Student: The target is the bacterial antitoxin HipB: MKDYRKIMRAKREAKGLSQHKLAQQLGITQTFLSEIERGRKNPSLEQFFRICEALDIQMFPEEE

The starting antibody Fv is: VH: QVQLVQSGAEVKKPGESLKISCKGSGYTSPIIIIGWVRQKPGKGLEWVGIIDIDLNLIRYSPSFQGLVTFSADKSSSTAYLQWSSLQASDTAIYYCARVYLPSGGYGLAVWGQGTTVTVSS VL: QSVLTQPPSASGTPGQRVTISCSGGSSKIGGRTVNWYQQLPATAPKLLIYNNNQRPSGVSDRFSGSKSGTSASLAISGLQSVDEADYFCAATPLSDTNVLFGGGTKLTVL

Computed backbone of the complex, before any changes:
């Protein structure tokens, strides 16, 4: 099972979004997003949910 | 398939501490988020709060802030709910549920069987 | 009150269609998705409807949900005695982690 940070990065790259552009959409700094993707910092739970929404990271009951 | 198994019923006196557990199995996603819900006898559902087990990210409902503590053990896929000093008003069934992330919100799709906590003199 | 408003009870006869309302105005419903939970007697709640109108696998197509502006509705068609339960709406935005539950509706099948 992959780390959610790898999923997050893969989804961002698949959408063609730079860290700068995604950070702008999330209302956070590019530096903070970079630190999250690198595993140096954690988002708040609210920020984590906003990241999932922006990147179409979805989980449905049927998928498990 | 995901299953959540909660610890057994508890009978306690006011002032005692308590820690109850919610053990999960069958996860296929690295995102493991557990919600806690209280139901007092004969009453409706009340949101207690939420924990991400992997990252230990926690948010309490405002009504429960300072009244309970969440924790988790990632290696055993277990979430915990605890009180430092129980009151009679804590008498209720406490459910854990797996949080799923559909578009635009989230839902509680897999529920544990509930832990009945009775606090009486 | 911060909870969503549901009628405390509803009833119908077998075969009928029953609707259960859930209201909270624009501040509690408008920017949120609505889920519905069924709680059969002495059991844990079960997710019945998510994302306003979606059914999880295993939920009968007799159950449907809708959301319109400041309210949401659960409809049960072809009412059966096994539908006798408590039904709760809930509103959850992704921008905060606070779930708002309705007070619940006890459905009686006559």
């Amino acid at each position: 099972m992959k780390d959610y940070r790898k999923i997050m990065r893969a989804k961002r790259e698949a959408k063609g979004l730079s860290q700068h552009k995604l950070a702008q959409q999330l209302g956070i700094t590019q530096t903070f997003l970079s630190e999250i993707e690198r595993g140096r910092k954690n988002p708040s739970l609210e920020q984590f949910f906003r990241i999932c929404e922006a990147l179409d990271i979805q989980m449905f009951p049927e998928e498990e | 398939q995901v299953q959540l198994v909660q610890s057994g019923a508890e009978v306690k006196k006011p002032g005692e501490s308590l820690k109850i557990s919610c053990k999960g199995s069958g996860y296929t996603s690295p995102i493991i988020i557990i919600g806690w819900v209280r139901q007092k006898p004969g009453k409706g559902l009340e949101w207690v709060g939420i924990i991400d087990i992997d990252l230990n990210l926690i948010r309490y409902s405002p009504s429960f802030q300072g009244l309970v503590t969440f924790s988790a053990d990632k290696s055993s896929s277990t979430a915990y709910l605890q009180w430092s000093s129980l009151q009679a008003s804590d008498t209720a069934i406490y459910y854990c549920a797996r949080v799923y992330l559909p578009s635009g919100g989230y839902g509680l799709a897999v529920w544990g069987q509930g832990t009945t906590v009775t606090v009486s003199s | 009150q911060s909870v969503l408003t549901q009628p405390p009870s509803a009833s119908g006869t077998p075969g009928q269609r029953v609707t259960i309302s859930c209201s909270g105005g624009s501040s509690k419903i408008g920017g949120r998705t609505v889920n519905w939970y069924q709680q059969l007697p002495a059991t844990a709640p079960k997710l019945l409807i998510y994302n306003n109108n979606q059914r999880p696998s295993g939920v009968s197509d007799r159950f449907s949900g809708s959301k319109s502006g400041t309210s949401a509705s659960l409809a049960i068609s072809g009412l059966q005695s096994v539908d006798e339960a408590d039904y709760f709406c809930a509103a959850t935005p992704l921008s905060d982690t606070n779930v708002l539950f309705g007070g619940g509706t006890k459905l009686t099948v006559l």

What is the site like?

Tutor: Target helices present hydrophobic Tyr4, Ile7, Leu45, Phe48 and Phe49 alongside Glu46 and Glu53. The target's tail carries Met59, Phe60 and Pro61, then ends in glutamates. All structures and outcomes here are computed, not measured. Numbering is sequential along each chain, and each trial modifies the template, the best design so far.

Student: What is the impact of heavy Pro102Thr + light Lys28Asn + light Arg32Tyr + light Leu94Ile?

Tutor: Predicted binding strength decreases. Light Leu94 rests against target Phe49 and Glu53, whereas isoleucine here only grazes that helix. Heavy Thr102 keeps target Phe60, and light 28 and 32 remain unengaged. Heavy Thr28 and Ser29 lose backbone hydrogen bonds to target Glu64, which may contribute.

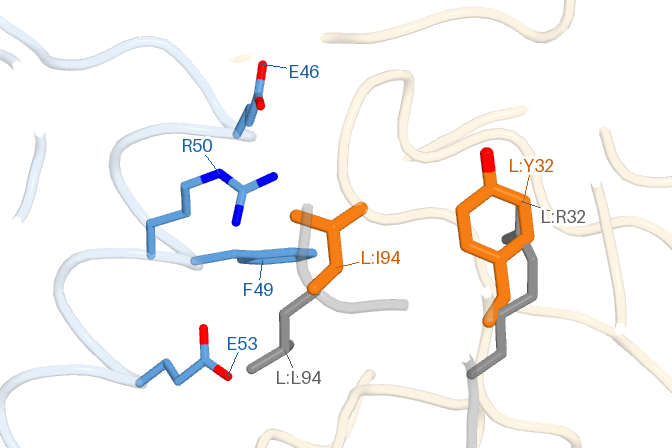
Light Leu94Ile and Arg32Tyr (old side chains gray, new orange) with target Glu46, Phe49, Arg50 and Glu53 (blue). Only one of the repeated predictions is pictured each time, with dashes for its possible hydrogen bonds; the text counts only contacts that most of the models share.

Student: Does heavy Asp52Asn + heavy Gly107Ala sacrifice binding strength?

Tutor: No, predicted strength improves, and this becomes the template. Heavy 52 now skims target Leu45 as well as Phe48, while heavy 107 still makes no lasting contact. Removing a charge beside hydrophobic residues may help, but neither substitution is isolated.

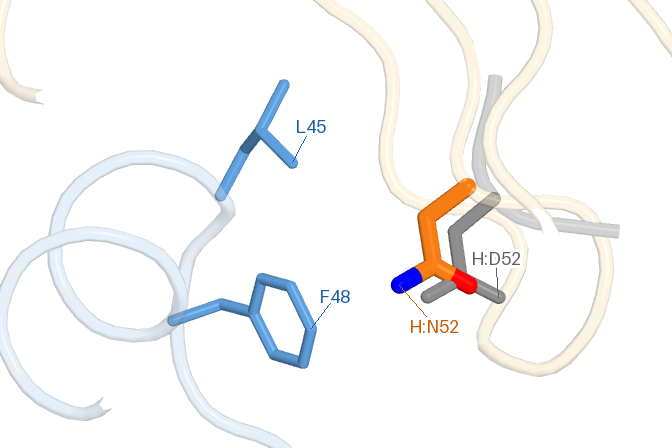
Heavy Asp52Asn with target Leu45 and Phe48.

Student: Does heavy Leu57Phe + heavy Ile58Leu + heavy Arg59Gln + heavy Leu101Val tend to improve or spoil binding?

Tutor: It is predicted to spoil it badly, and no reliable pose emerges. Possible casualties include heavy Leu57's packing against target Leu45, heavy Arg59's salt bridge to target Glu46, and heavy Leu101's fit against target Phe49 and Met59.

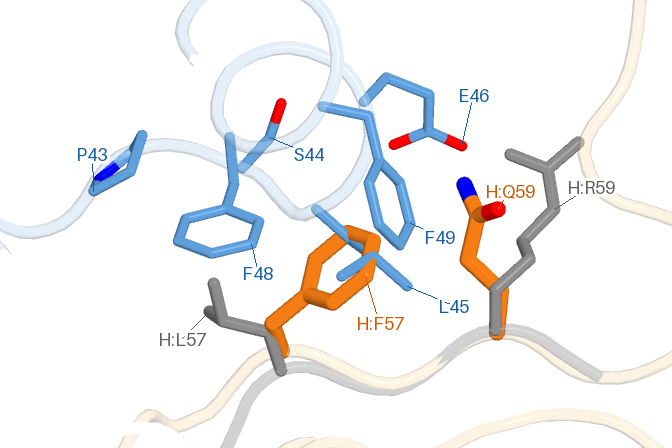
Heavy Leu57Phe and Arg59Gln overlaid on the template's pose, with target Leu45 and Glu46.

Student: Is the effect of heavy Ile31Trp + heavy Arg98Leu + heavy Tyr100Lys + heavy Leu101Tyr on affinity positive, negative or null?

Tutor: Strongly negative, as modelled, with the binder's placement uncertain. Leucine cannot reproduce heavy Arg98's salt bridge to target Glu64, and lysine removes heavy Tyr100's ring from the target tail. The new aromatics might also crowd target Phe48, Phe49 and Met59.

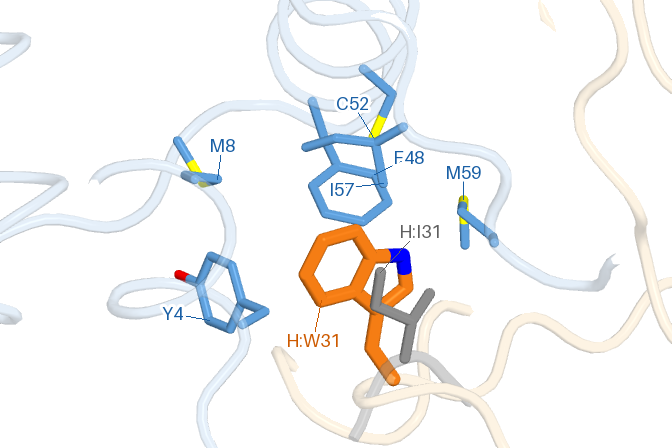
Heavy Ile31Trp with target Tyr4, Phe48 and Met59.

Student: Where does heavy Ser29Met + heavy Ile50Val stand relative to the template?

Tutor: Behind it in predicted binding. Heavy Met29 adds packing against target Met59, Glu63 and Glu64, while the shorter heavy Val50 trades target Phe49 for Leu45. That trade may cost more than methionine supplies, though either substitution could be responsible.

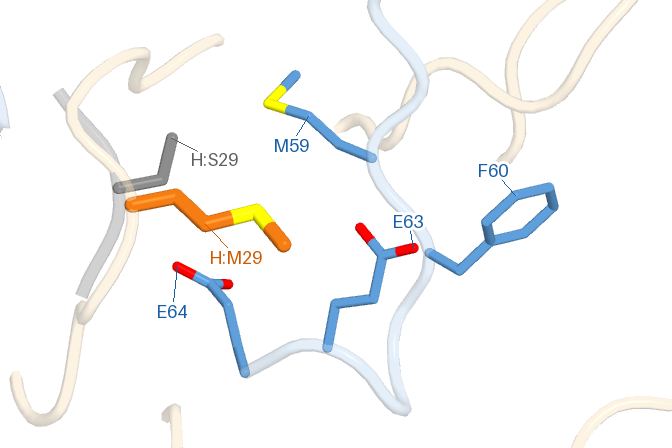
Heavy Ser29Met with target Met59, Glu63 and Glu64.

Student: What consequence does heavy Ser29Glu + heavy Val99Lys + heavy Pro102Asn + light Tyr50Phe have?

Tutor: Predicted binding becomes much weaker, without a dependable pose. Phenylalanine lacks the hydroxyl for light Tyr50's hydrogen bond to target Glu62. Heavy 29, whose backbone bonds to target Glu64 in the template, acquires a charge that may repel it.

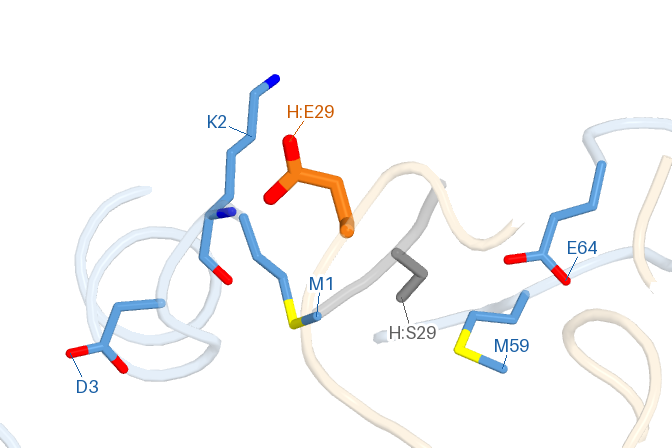
Heavy Ser29Glu overlaid on the template's pose, with target Asp3, Met59 and Glu64.

Student: Identify the impact of heavy Pro30Ile + heavy Pro102Trp + light Tyr50Val + light Leu94Ile.

Tutor: Computed binding strength decreases sharply. Heavy Ile30 stays against the target's amino-terminal stretch, and light 94 moves from target Glu53 to Phe49. Heavy Trp102 leaves target Phe60, and light Val50 loses target Phe60, Pro61 and Glu62. Loosening the hold on the tail is a plausible cause.

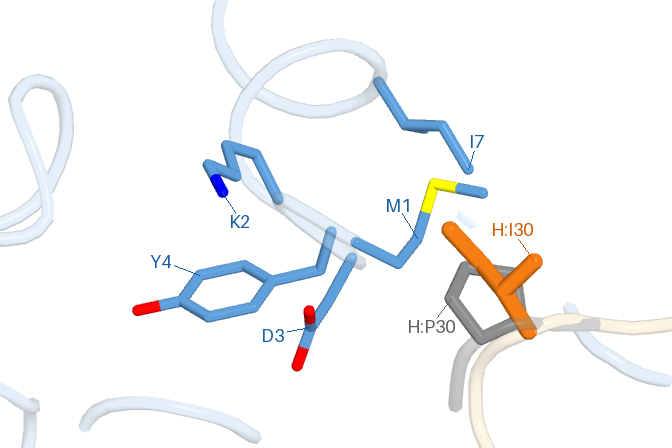
Heavy Pro30Ile with target Asp3, Tyr4 and Ile7.

Student: Does heavy Leu57Tyr + heavy Tyr100Val + heavy Leu101Ile + light Ser95Asn sacrifice strength?

Tutor: Yes, much predicted strength is sacrificed, and the pose is unresolved. Valine probably cannot span target Met59, Phe60, Pro61 and Glu64 as heavy Tyr100 does. Branching near the backbone might also disturb heavy 101's main-chain hydrogen bond with target Met59.

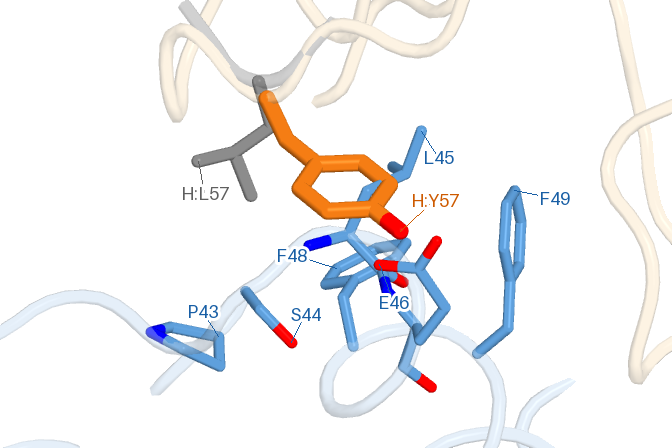
Heavy Leu57Tyr overlaid on the template's pose, with target Leu45 and Phe48.

Student: Does heavy Asn52Leu + heavy Arg98Tyr + heavy Tyr100Trp + heavy Ala109Gly improve or spoil binding?

Tutor: It is expected to spoil it. Heavy Leu52 settles against target Leu45 and Phe48, but heavy 98 and 100 lose their salt bridge and hydrogen bond to target Glu64, and heavy Gly109 no longer reaches target Pro61. The tail losses seem to outweigh the added packing.

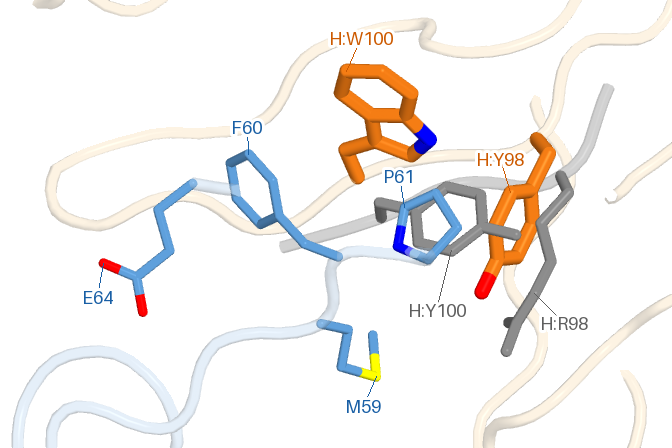
Heavy Tyr100Trp and Arg98Tyr with target Phe60, Pro61 and Glu64.

Student: Is the effect of heavy Tyr27Phe + heavy Leu55Phe + light Tyr50His + light Leu94Trp positive, negative or null?

Tutor: Negative for predicted affinity. Heavy Phe55 keeps target Tyr4 but exchanges Phe48 for polar Asn42. Light His50 only brushes target Phe60 and loses the bond to Glu62. Both changes could matter, while heavy 27 and light 94 keep similar contacts.

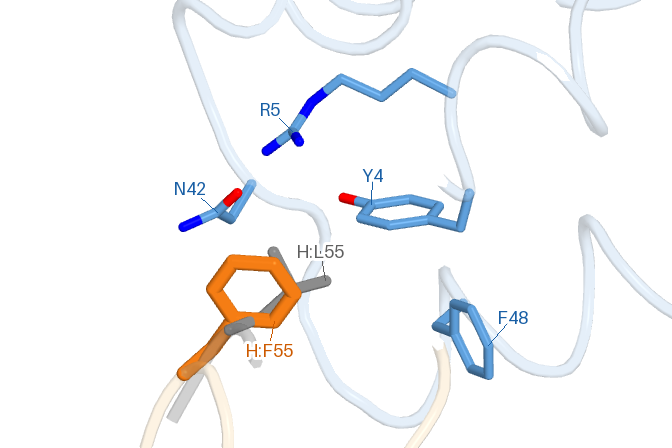
Heavy Leu55Phe with target Tyr4, Asn42 and Phe48.

Student: Where does heavy Ser29Leu + heavy Leu57Met + heavy Leu101Phe + light Tyr50Leu stand?

Tutor: Behind the template in modelled binding. Heavy Leu29 adds tail packing, heavy Met57 adds target Ser44, and heavy Phe101 extends to target Phe48, Cys52, Ile57 and Gln58. Light Leu50, however, gives up target Phe60 and Glu62, suggesting that extra contact elsewhere does not replace that tyrosine.

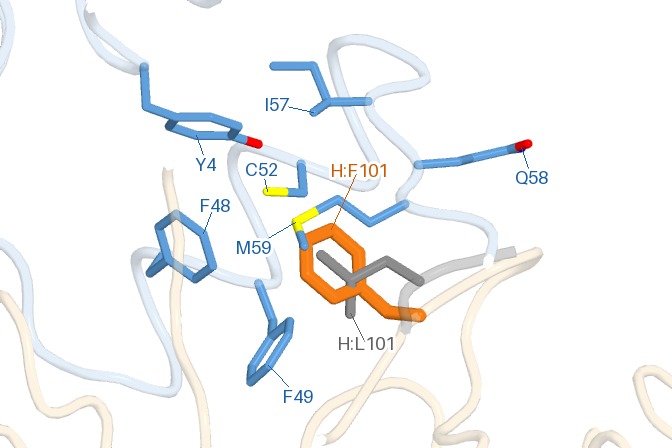
Heavy Leu101Phe with target Phe48, Phe49, Cys52 and Met59.

Student: What consequence does heavy Ile32Thr + heavy Ile33Tyr + heavy Arg98Tyr + heavy Tyr100Ala have?

Tutor: Computed binding becomes far weaker, with no trustworthy placement. Heavy 98 and 100 lose the charge and ring that hold the target tail, a likely cost. Tyrosine may also be too bulky where heavy Ile33 meets target Phe49.

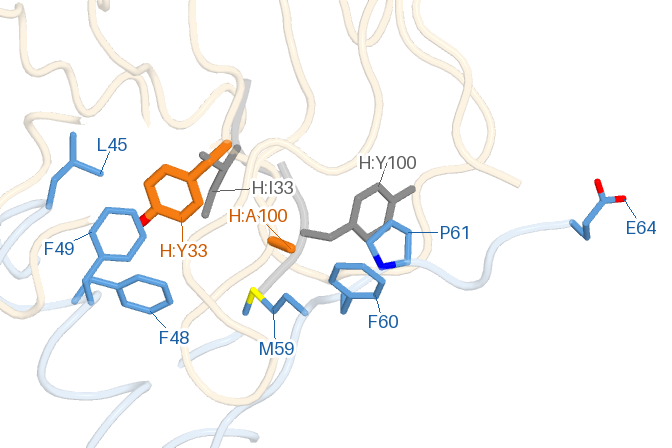
Heavy Tyr100Ala and Ile33Tyr with target Phe49, Met59 and Phe60.

Student: What is the impact of heavy Thr28Ile + heavy Pro30Tyr + heavy Tyr100Glu + heavy Ser103Thr?

Tutor: Predicted strength decreases greatly, and the pose is uncertain. In the template, heavy Thr28 and Tyr100 both hydrogen-bond to target Glu64. Isoleucine has no hydroxyl to offer, and glutamate may repel the acidic tail.

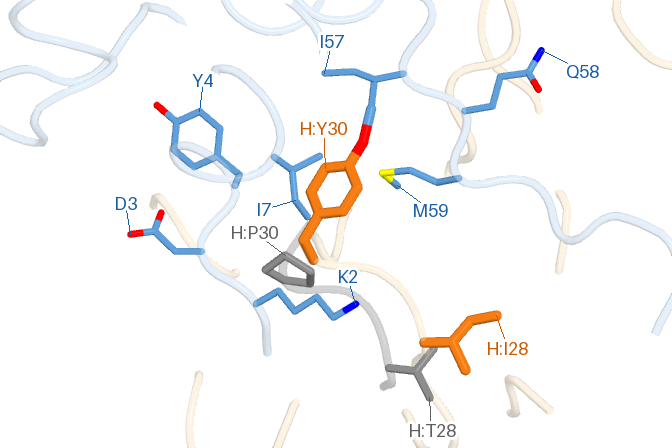
Heavy Pro30Tyr and Thr28Ile with target Lys2, Asp3 and Ile7.

Student: Does heavy Val99Ile + heavy Pro102His + heavy Ser103Arg + light Pro93Asn sacrifice strength?

Tutor: No, predicted strength improves, making this the template. Where serine merely grazes target Gln58, heavy Arg103 forms a salt bridge with target Asp56, bonds to Glu53's backbone and lies against Met59. Heavy His102 keeps target Phe60, while heavy Ile99 and light Asn93 touch little or nothing. The pose shifts, and heavy Val2 and Thr28 release target Glu64. A long cation plausibly suits this acidic patch, though its contribution is not isolated.

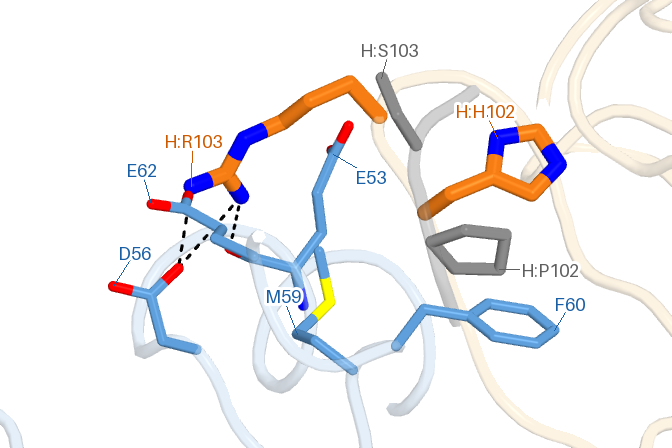
Heavy Pro102His and Ser103Arg, the old binder overlaid on the new pose, with target Glu53, Asp56 and Phe60.

Student: Does heavy Asn52Ala + heavy Asp54Glu + light Leu94Ile + light Ser95Ala improve or spoil binding?

Tutor: It is predicted to improve it, and becomes the template. The longer heavy Glu54 packs against target Tyr4, despite the like charge of target Asp3 nearby. The other substituted positions keep their contacts, and light Thr97 gains a hydrogen bond to target Glu46. Either gain may help.

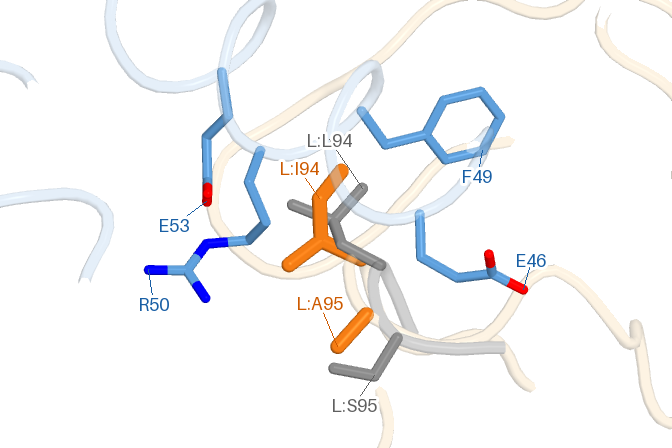
Light Leu94Ile and Ser95Ala with target Glu46, Phe49 and Glu53.

Student: Is the effect of light Ile94Lys + light Ala95Leu positive, negative or null?

Tutor: Negative for computed affinity. Light Lys94 gains a salt bridge to target Glu53 but leaves Phe49, and heavy Gly104 loses its backbone bond to that glutamate. Light 95 still only skims target Glu46. The charge pair apparently fails to repay those losses.

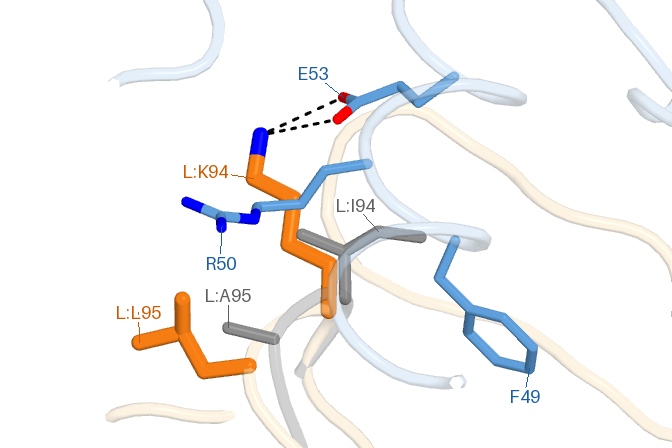
Light Ile94Lys and Ala95Leu with target Phe49, Arg50 and Glu53.

Student: Which design is best overall?

Tutor: The current template, predicted to bind far better than the start, with a confidently modelled interface. It carries heavy Asp52Ala + Asp54Glu + Val99Ile + Pro102His + Ser103Arg + Gly107Ala and light Pro93Asn + Leu94Ile + Ser95Ala.

Its sequence is: VH: QVQLVQSGAEVKKPGESLKISCKGSGYTSPIIIIGWVRQKPGKGLEWVGIIAIELNLIRYSPSFQGLVTFSADKSSSTAYLQWSSLQASDTAIYYCARIYLHRGGYALAVWGQGTTVTVSS VL: QSVLTQPPSASGTPGQRVTISCSGGSSKIGGRTVNWYQQLPATAPKLLIYNNNQRPSGVSDRFSGSKSGTSASLAISGLQSVDEADYFCAATNIADTNVLFGGGTKLTVL

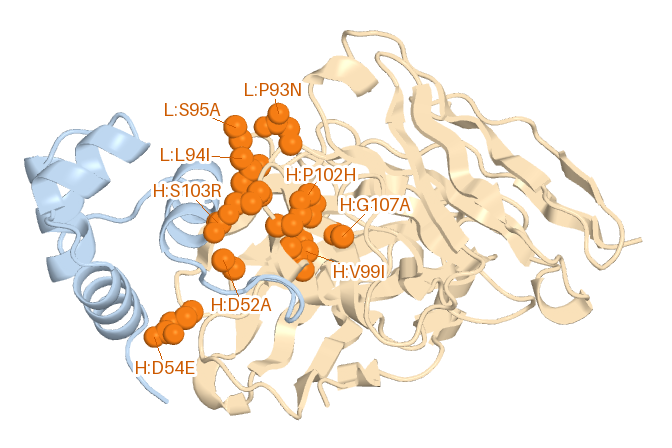
The final complex, target pale blue and binder pale orange, with side chains differing from the start as orange spheres.

Student: What does this target want from a binder?

Tutor: The predictions favor aliphatic side chains over target Leu45, Phe48 and Phe49: heavy Ile31, Ile33, Ile50, Ala52, Leu55 and Leu57, plus light Ile94. They favor the rings of heavy Tyr100 and light Tyr50 against target Phe60, with heavy Leu101 pairing its backbone to the tail. Arginines supply polar anchors: heavy 59 to target Glu46, heavy 103 to target Asp56, and heavy 98 to target Gln58.

They argue against replacing heavy Arg98, Tyr100 or Leu101, or light Tyr50, since every such trial falls behind, though always with other substitutions present. They also suggest avoiding new negative charge beside the acidic tail, and avoiding extra contacts that cost the packing on target Phe49 or Phe60.